Variants of a minibinder against a bacterial DUF2442 domain-containing protein

The target was a DUF2442 domain-containing protein from bacteria.

Target sequence: MQWDVVEVKLCGEYALQVRFRDGVEGRVSFLPSFFRGVFASLKDQAQFNQVRLIEGVVTWPGELDLAPDAMHDEIKRNGHWLLA

Starting minibinder: SNPLNAPVVIRVRRLEGGGIEEGEPYMSKVRSVDEGKRTTRRLASKFKGVPKENGLVQIAGPKFDAADLEEIADWAREKLGIRRVFFTAFRLNQ

The predicted pose of the binder on its target:
């Protein structure tokens, strides 16, 4: 799919740089307030830094991920995605 | 203010090659853990003729706390045989 993520890089304390199959790219940033509920474990930087790609999806241990279609749409519209 | 939460979305799709594919979302607003389990079963039944271990069920919901979501996920793994259950950050238009 055009919104398959083909590259993810850590680029800050709680920030990622992503590139999609169709060449769209941008930054995904997280405010500390995002890390609640099932995402609470990612406030630990060691856990956050274990981000990886699984079949075009930005994913962490604990079966946590980011919707690539939503991310692609937001980055294409606003140049970045800020989760809070 | 920055949006944090989306309506609860339970997306049920078979992944060819394991990735998330474009499709119409199965958008259901659920109000309890029991409704979440029933909705997941209903949506997962759309994988008839496909081994359950290959299916993907996505569970997202700002109204559930972590324990609620884990209960639904554990139930789906144990009772439905769904091996890939993800907690997905998602933002819906309107």
């Amino acid at each position: 799919m055009q919104w398959d993520v083909v590259e993810v890089k850590l680029c800050g304390e709680y920030a990622l740089q992503v590139r999609f199959r169709d060449g769209v790219e941008g930054r995904v940033s997280f405010l500390p307030s995002f890390f609640r509920g099932v995402f609470a474990s990612l406030k630990d930087q060691a856990q956050f830094n274990q981000v990886r790609l699984i079949e075009g999806v930005v994913t962490w241990p604990g079966e946590l991920d980011l919707a690539p279609d939503a991310m692609h749409d937001e980055i294409k519209r606003n140049g970045h995605w800020l989760l809070a | 203010s920055n949006p944090l939460n989306a309506p609860v979305v339970i997306r049920v799709r078979r992944l060819e090659g394991g990735g998330i594919e474009e499709g119409e979302p199965y958008m259901s607003k659920v109000r309890s853990v029991d409704e979440g389990k029933r909705t997941t079963r209903r949506l997962a039944s759309k994988f008839k003729g496909v081994p359950k271990e290959n299916g993907l069920v996505q569970i997202a919901g700002p109204k559930f706390d972590a324990a609620d979501l884990e209960e639904i996920a554990d139930w789906a793994r144990e009772k439905l045989g769904i091996r890939r259950v993800f907690f997905t950050a998602f933002r819906l238009n309107q």

All structures and binding effects described here were computed, and experiments would be needed to confirm them.

The first candidate, R77E/A89V, scored below the starting design and was dropped. Binder Arg77, in helix 2, had made no steady contact. Ala89, in strand 4, had rested against target Phe34 and Phe39 while its backbone hydrogen-bonded to that of target Asp65 and Ala67. The candidate could not be placed reliably on the target. A branched valine may have crowded this site, but the two changes were not separated.

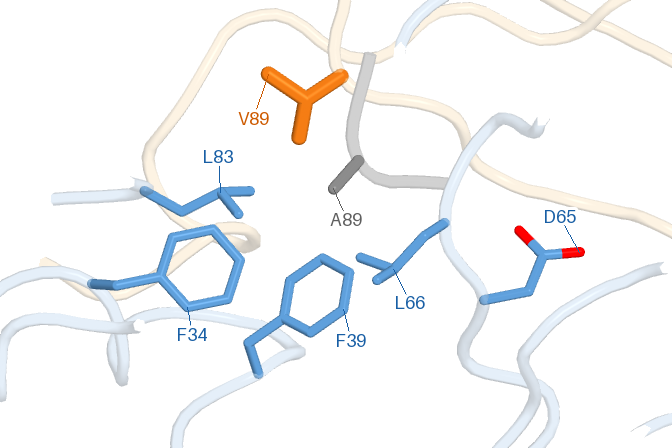
A89V is overlaid on the earlier pose, with the old side chain gray, the new one orange, and target Phe34, Phe39, Asp65, Leu66 and Leu83 blue. These views use one predicted model apiece and draw its polar contacts as dashes; the text follows the consensus of the predictions, so the two can differ.

With F87W/A89L, predicted affinity fell, and the start remained the working design. Binder Phe87, also in strand 4, had lain against target Val38 and Leu64 and made backbone hydrogen bonds to target Glu63 and Asp65. No dependable binding mode emerged for the pair. A strand held by its backbone has little freedom to make room for larger side chains, so either change could have been responsible.

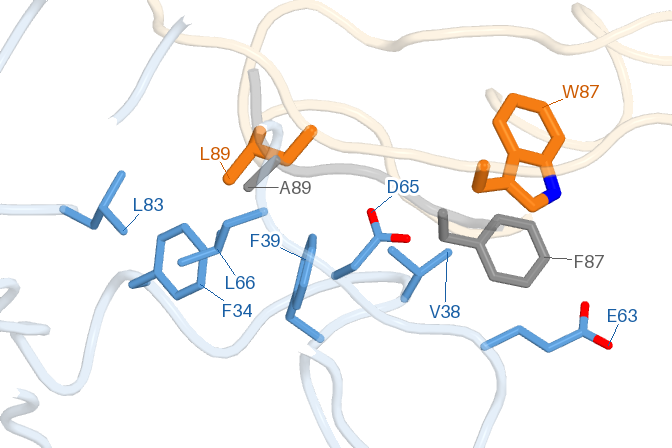
F87W and A89L are shown with target residues including Phe34, Val38 and Phe39.

F86R came out ahead in the prediction and became the working design. In binder strand 4, Phe86 had pressed an uncharged ring against two acidic target residues, Glu63 and Asp65. Arginine kept the contact with Asp65 and added a salt bridge to it. The better charge match apparently outweighed the loss of a salt bridge between binder Arg84 and target Glu55.

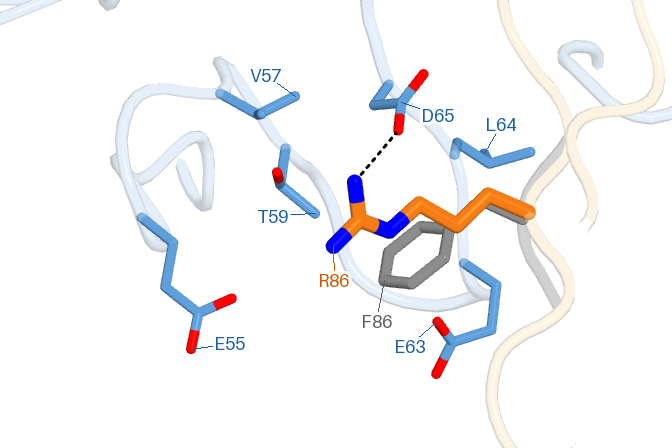
F86R is shown with target residues including Glu55, Glu63 and Asp65.

Computed binding went up with G19R, which was carried forward. The binder's loop glycine had only grazed target Glu55, whereas arginine lay against it and formed a salt bridge with target Asp4. Neighbouring binder Ile20 also gained contacts with target Trp3 and Pro68, suggesting that the long, positive side chain helped to seat the loop as a whole.

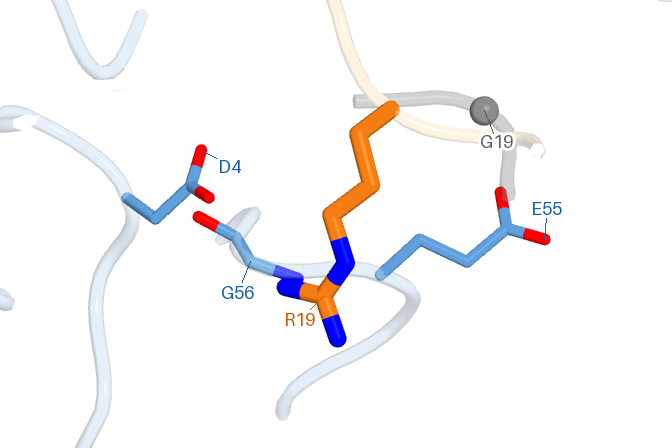
G19R is shown with target Asp4, Glu55 and Gly56, the old binder overlaid on the new pose.

I20V was expected to be a much weaker binder and was set aside. The binder's loop isoleucine had fitted against target Trp3 and Pro68, but valine only brushed target Met1 and Trp3. Binder Arg19 also lost its packing against target Glu55. Although just one carbon smaller, valine seemed too short to hold the loop on this hydrophobic patch.

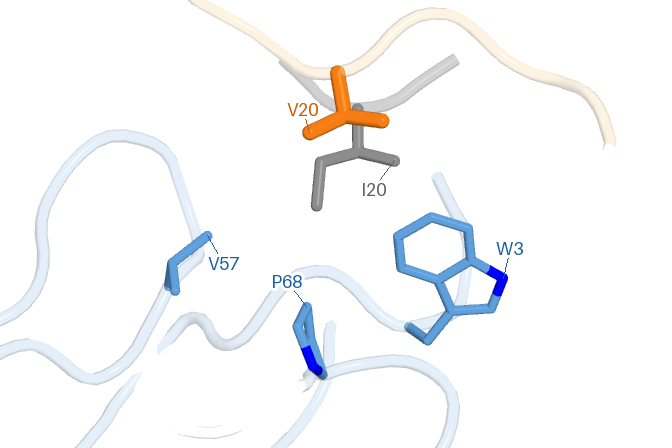
I20V is shown with target Trp3, Val57 and Pro68.

Predicted affinity fell sharply with R19N, so arginine stayed. Asparagine lost the salt bridge to target Asp4 and scarcely reached target Glu55, while binder Ile20 lost its packing on target Trp3. Like the comparison with glycine, this suggested that the position benefited from both length and positive charge.

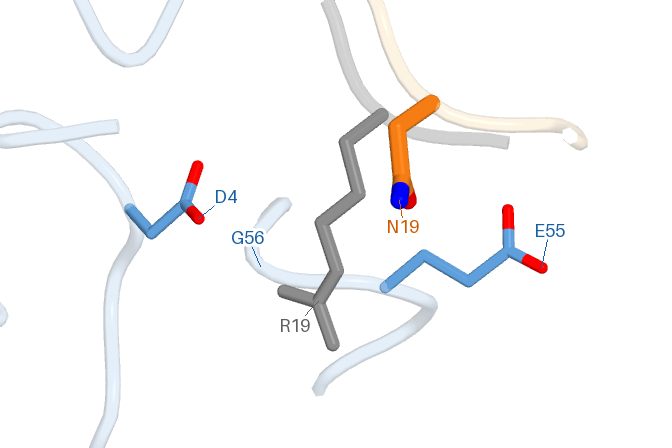
R19N is shown with target Asp4, Glu55 and Gly56.

The candidate V85N/A89Y scored far below the working design and was discarded. Both positions lay in binder strand 4, where Val85 had only skimmed target Glu63 and Ala89 had met target Phe34 and Phe39. The modelled complex was too uncertain to interpret. Tyrosine may have been too large for the alanine's site, or asparagine, which favours strands less than valine does, may have unsettled the binder.

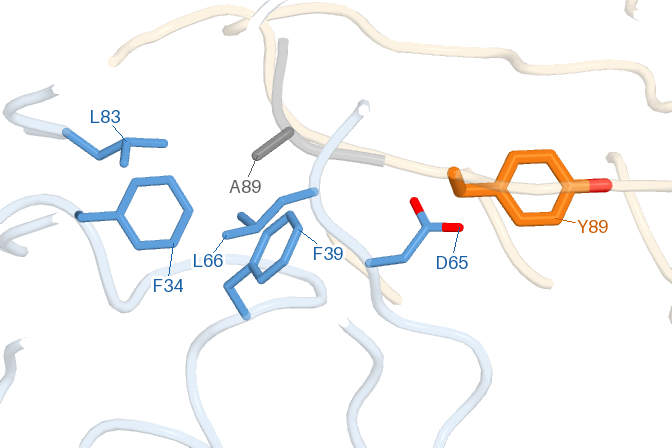
A89Y is overlaid on the earlier pose, with target residues including Phe34, Phe39 and Leu66.

K63E left computed binding about level and was not kept. The binder's loop lysine had no steady partner, and glutamate made only marginal contact with target Arg36. The new charge was complementary, but no salt bridge formed.

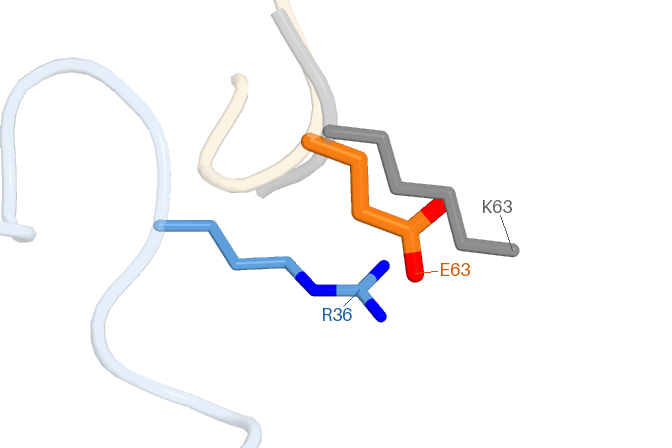
K63E is shown with target Arg36.

Predicted affinity rose with K63D/A73R, and both changes entered the working design. Neither original residue had engaged the target steadily. Binder Asp63 now formed a salt bridge with target Arg36, and binder Arg73, in helix 2, formed one with target Glu63, as did nearby binder Arg77. Aspartate may have placed its charge better than glutamate had, but the gain could have come from either change or both.

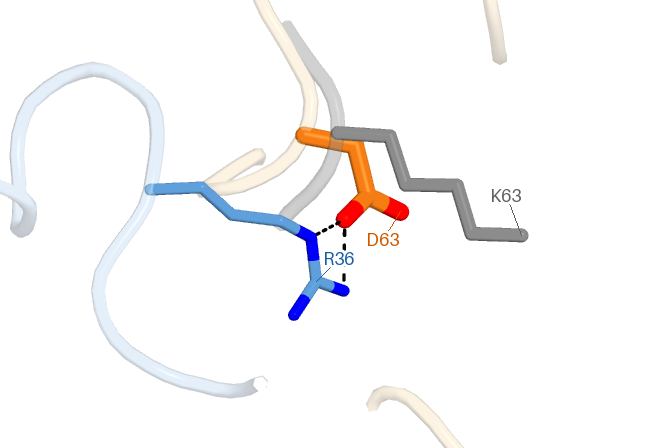
K63D is shown with target Arg36.

A66V scored about the same as the working design, which stayed as it was. In binder helix 2, alanine had touched target Val38, and valine extended the contact to target Gly37. Binder Leu69 lost its own contact with Val38, however, so one hydrophobic contact may simply have replaced another.

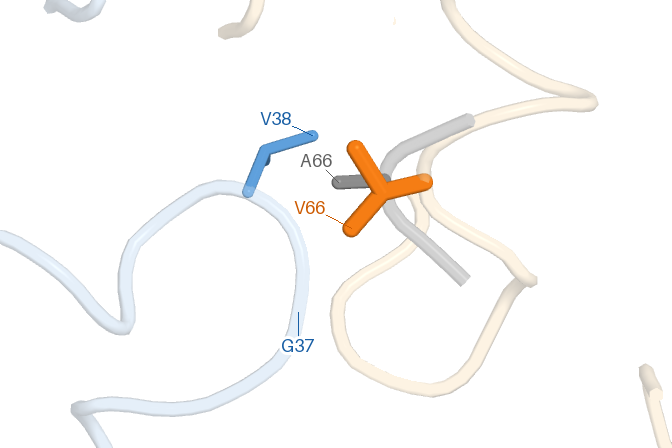
A66V is shown with target Gly37 and Val38.

G18Y came out far behind in the prediction and was dropped. The binder's loop glycine had made only a glancing contact with target Glu55, and the candidate had no trustworthy placement on the target. Tyrosine may have disturbed the loop bearing Arg19 and Ile20, but the contacts did not establish a cause.

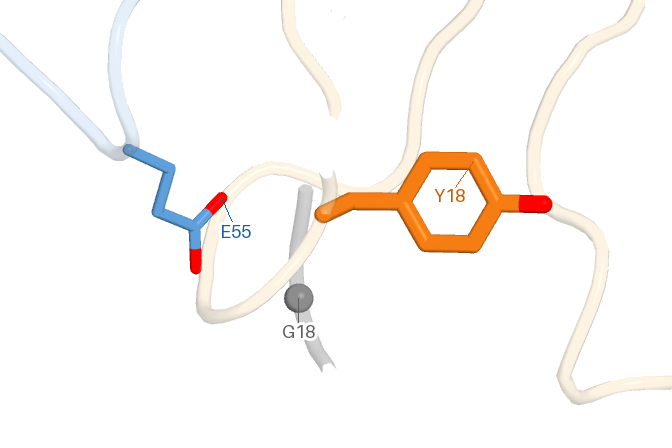
G18Y is overlaid on the earlier pose beside target Glu55.

With E21W, predicted affinity was essentially unchanged, and the change was not retained. Glutamate and tryptophan at this binder loop position both only brushed target Met1 and Trp3. The large aromatic ring evidently found little to bury itself against.

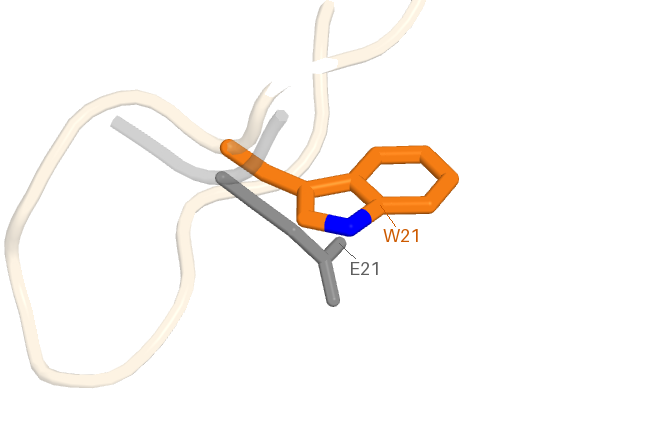
E21W is shown with no target residue near enough to be drawn.

F64L came out even in the prediction and was not adopted. In a binder loop, Phe64 had lightly touched target Gly37 and Val38. Leucine settled against target Val38 and Phe39 and made a backbone hydrogen bond with Val38, while binder Phe90 gained contact with target Ala70. Binder Leu69 lost its contact with target Val38, which may have offset these additions.

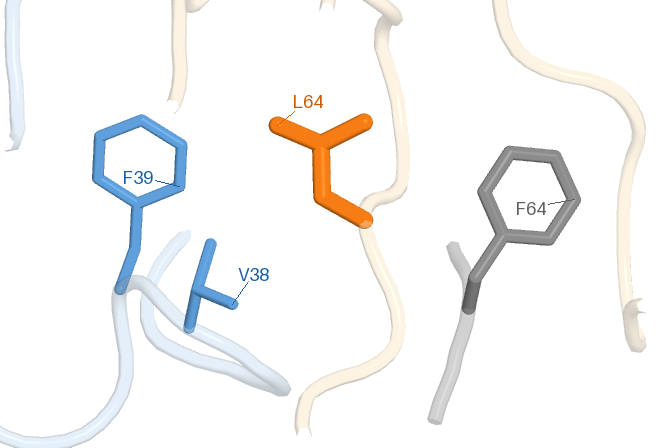
F64L is shown with target Val38 and Phe39, the old binder overlaid on the new pose.

Computed binding held steady with R91M, and the working design was retained. In the loop after strand 4, binder Arg91 had formed salt bridges with target Asp73 and Glu74 but had also sat close to the positive target Arg77. Methionine simply rested against Glu74. Removing attraction and repulsion together may have left little net effect.

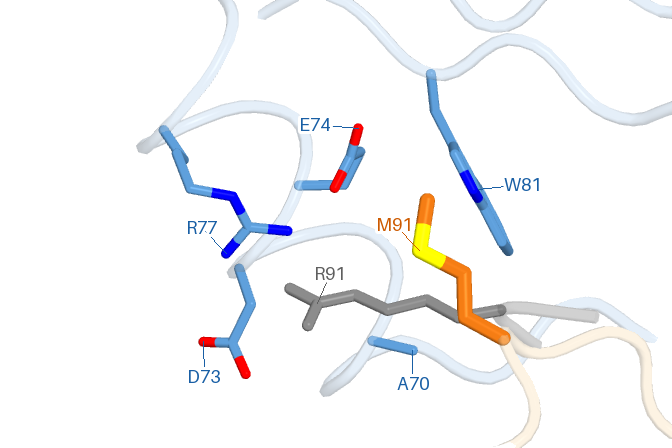
R91M is shown with target Ala70, Asp73, Glu74, Arg77 and Trp81.

A66V/R91P was expected to be a stronger binder, and both changes were carried forward. Binder Val66 again met target Gly37 and Val38, and binder Leu69 again lost its contact. Binder Pro91 gave up arginine's charged interactions and lay against target Glu74 and Trp81. Because A66V alone had been neutral, the gain pointed to proline, by itself or together with valine. Its rigid ring may have steadied the loop and suited the aromatic Trp81, which methionine had not engaged.

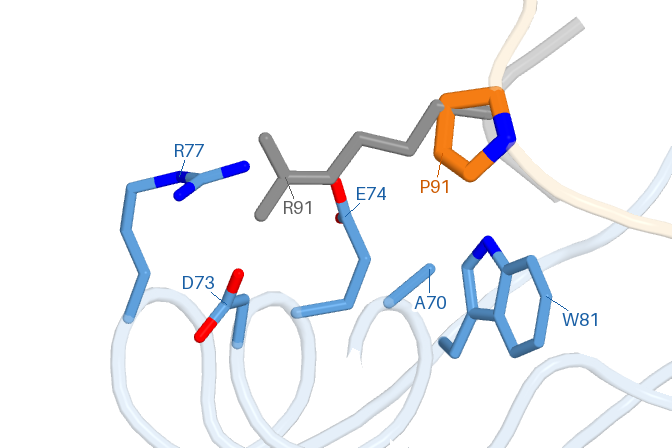
R91P is shown with target Ala70, Asp73, Glu74, Arg77 and Trp81.

The candidate E21A/G55L scored above the working design and replaced it. In the binder loop, Glu21 had grazed target Met1, and alanine only grazed target Met1 and Trp3. Binder position 55, in strand 3, had no steady target contact before or after. Binder Pro91 gained a contact with target Ala70, but the contacts at the changed positions did not explain the result, and neither change could be credited alone.

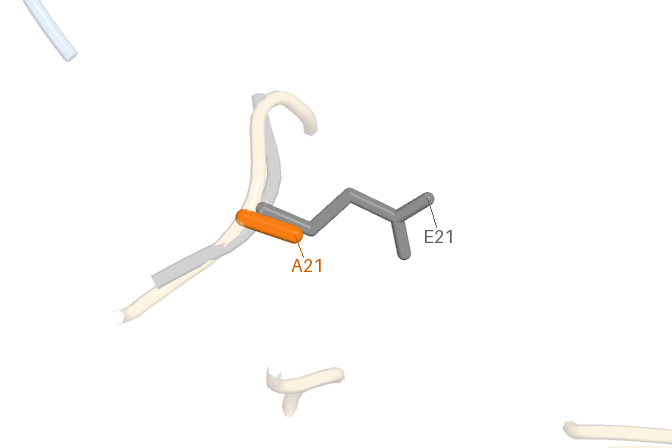
E21A is shown with no target residue close enough to be drawn.

G18F made no appreciable difference to predicted affinity and was left out. Phenylalanine in the binder loop leaned on target Glu55, which glycine had hardly reached, but a nonpolar ring offers little to an acidic group. Bulk alone therefore seemed an inadequate explanation for G18Y, which differed in both its hydroxyl group and the design that carried it.

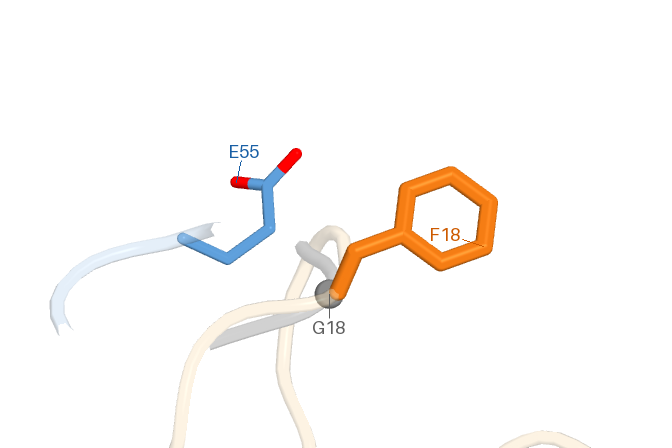
G18F is shown with target Glu55.

With F64A, computed binding went up, and the change was kept. Binder Phe64 had no steady target contact in this working design, and alanine only skimmed target Gly37. Binder Pro91 lost its contacts with target Ala70 and Glu74, so the interface did not account for the gain. Since leucine had been neutral earlier, a much smaller side chain may have been needed to let this loop settle.

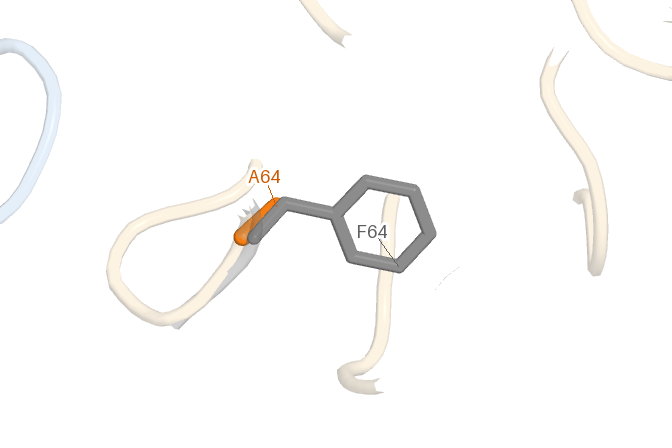
F64A is shown with no target residue near enough to be drawn.

This last candidate was the best overall, carrying G19R/E21A/G55L/K63D/F64A/A66V/A73R/F86R/R91P. It came out far ahead of the starting design in the prediction, and its interface was modelled with confidence.

Final sequence: SNPLNAPVVIRVRRLEGGRIAEGEPYMSKVRSVDEGKRTTRRLASKFKGVPKENLLVQIAGPDADVADLEEIRDWAREKLGIRRVRFTAFPLNQ

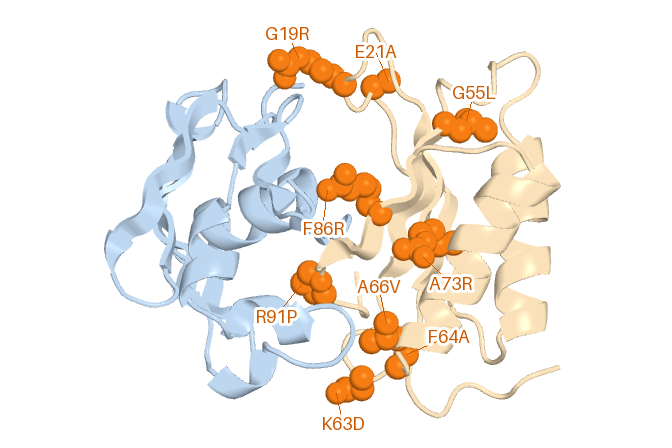
The final complex is shown with the target pale blue, the binder pale orange, and side chains that differ from the start as orange spheres.

The predictions favoured a binder anchored by strand 4, with backbone hydrogen bonds from Phe87 and Ala89 to target Glu63, Asp65 and Ala67. On that strand, hydrophobic Phe87 covered target Val38 and Leu64, Thr88 hydrogen-bonded to target Asp65, and small Ala89 fitted against target Phe34 and Phe39. Further nonpolar contacts came from binder Ile20 on target Trp3 and Pro68, and binder Pro91 on target Trp81. Either alanine or valine served at binder position 66, beside target Val38.

Around this core, the predictions favoured long, positive side chains facing the target's acidic residues. Arginine suited binder position 19, opposite target Asp4 and Glu55, and position 86, opposite target Glu63 and Asp65. In the final model, binder Arg11 and Arg13 also paired with target Asp69, and binder Arg84 with target Glu55. Binder Asp63 and Arg73, facing target Arg36 and Glu63 respectively, were supported only as a pair, as were binder Ala21 and Leu55. Alanine was preferred at binder position 64 despite little contact.

The changes to avoid, by these predictions, were shortening binder Ile20 and replacing Arg19 with a short, neutral residue, and tyrosine at position 18 also fared badly. Every candidate that enlarged Ala89 scored below the working design, although each carried a second change. Aromatic rings added at the binder's peripheral positions 18 and 21 brought no predicted benefit.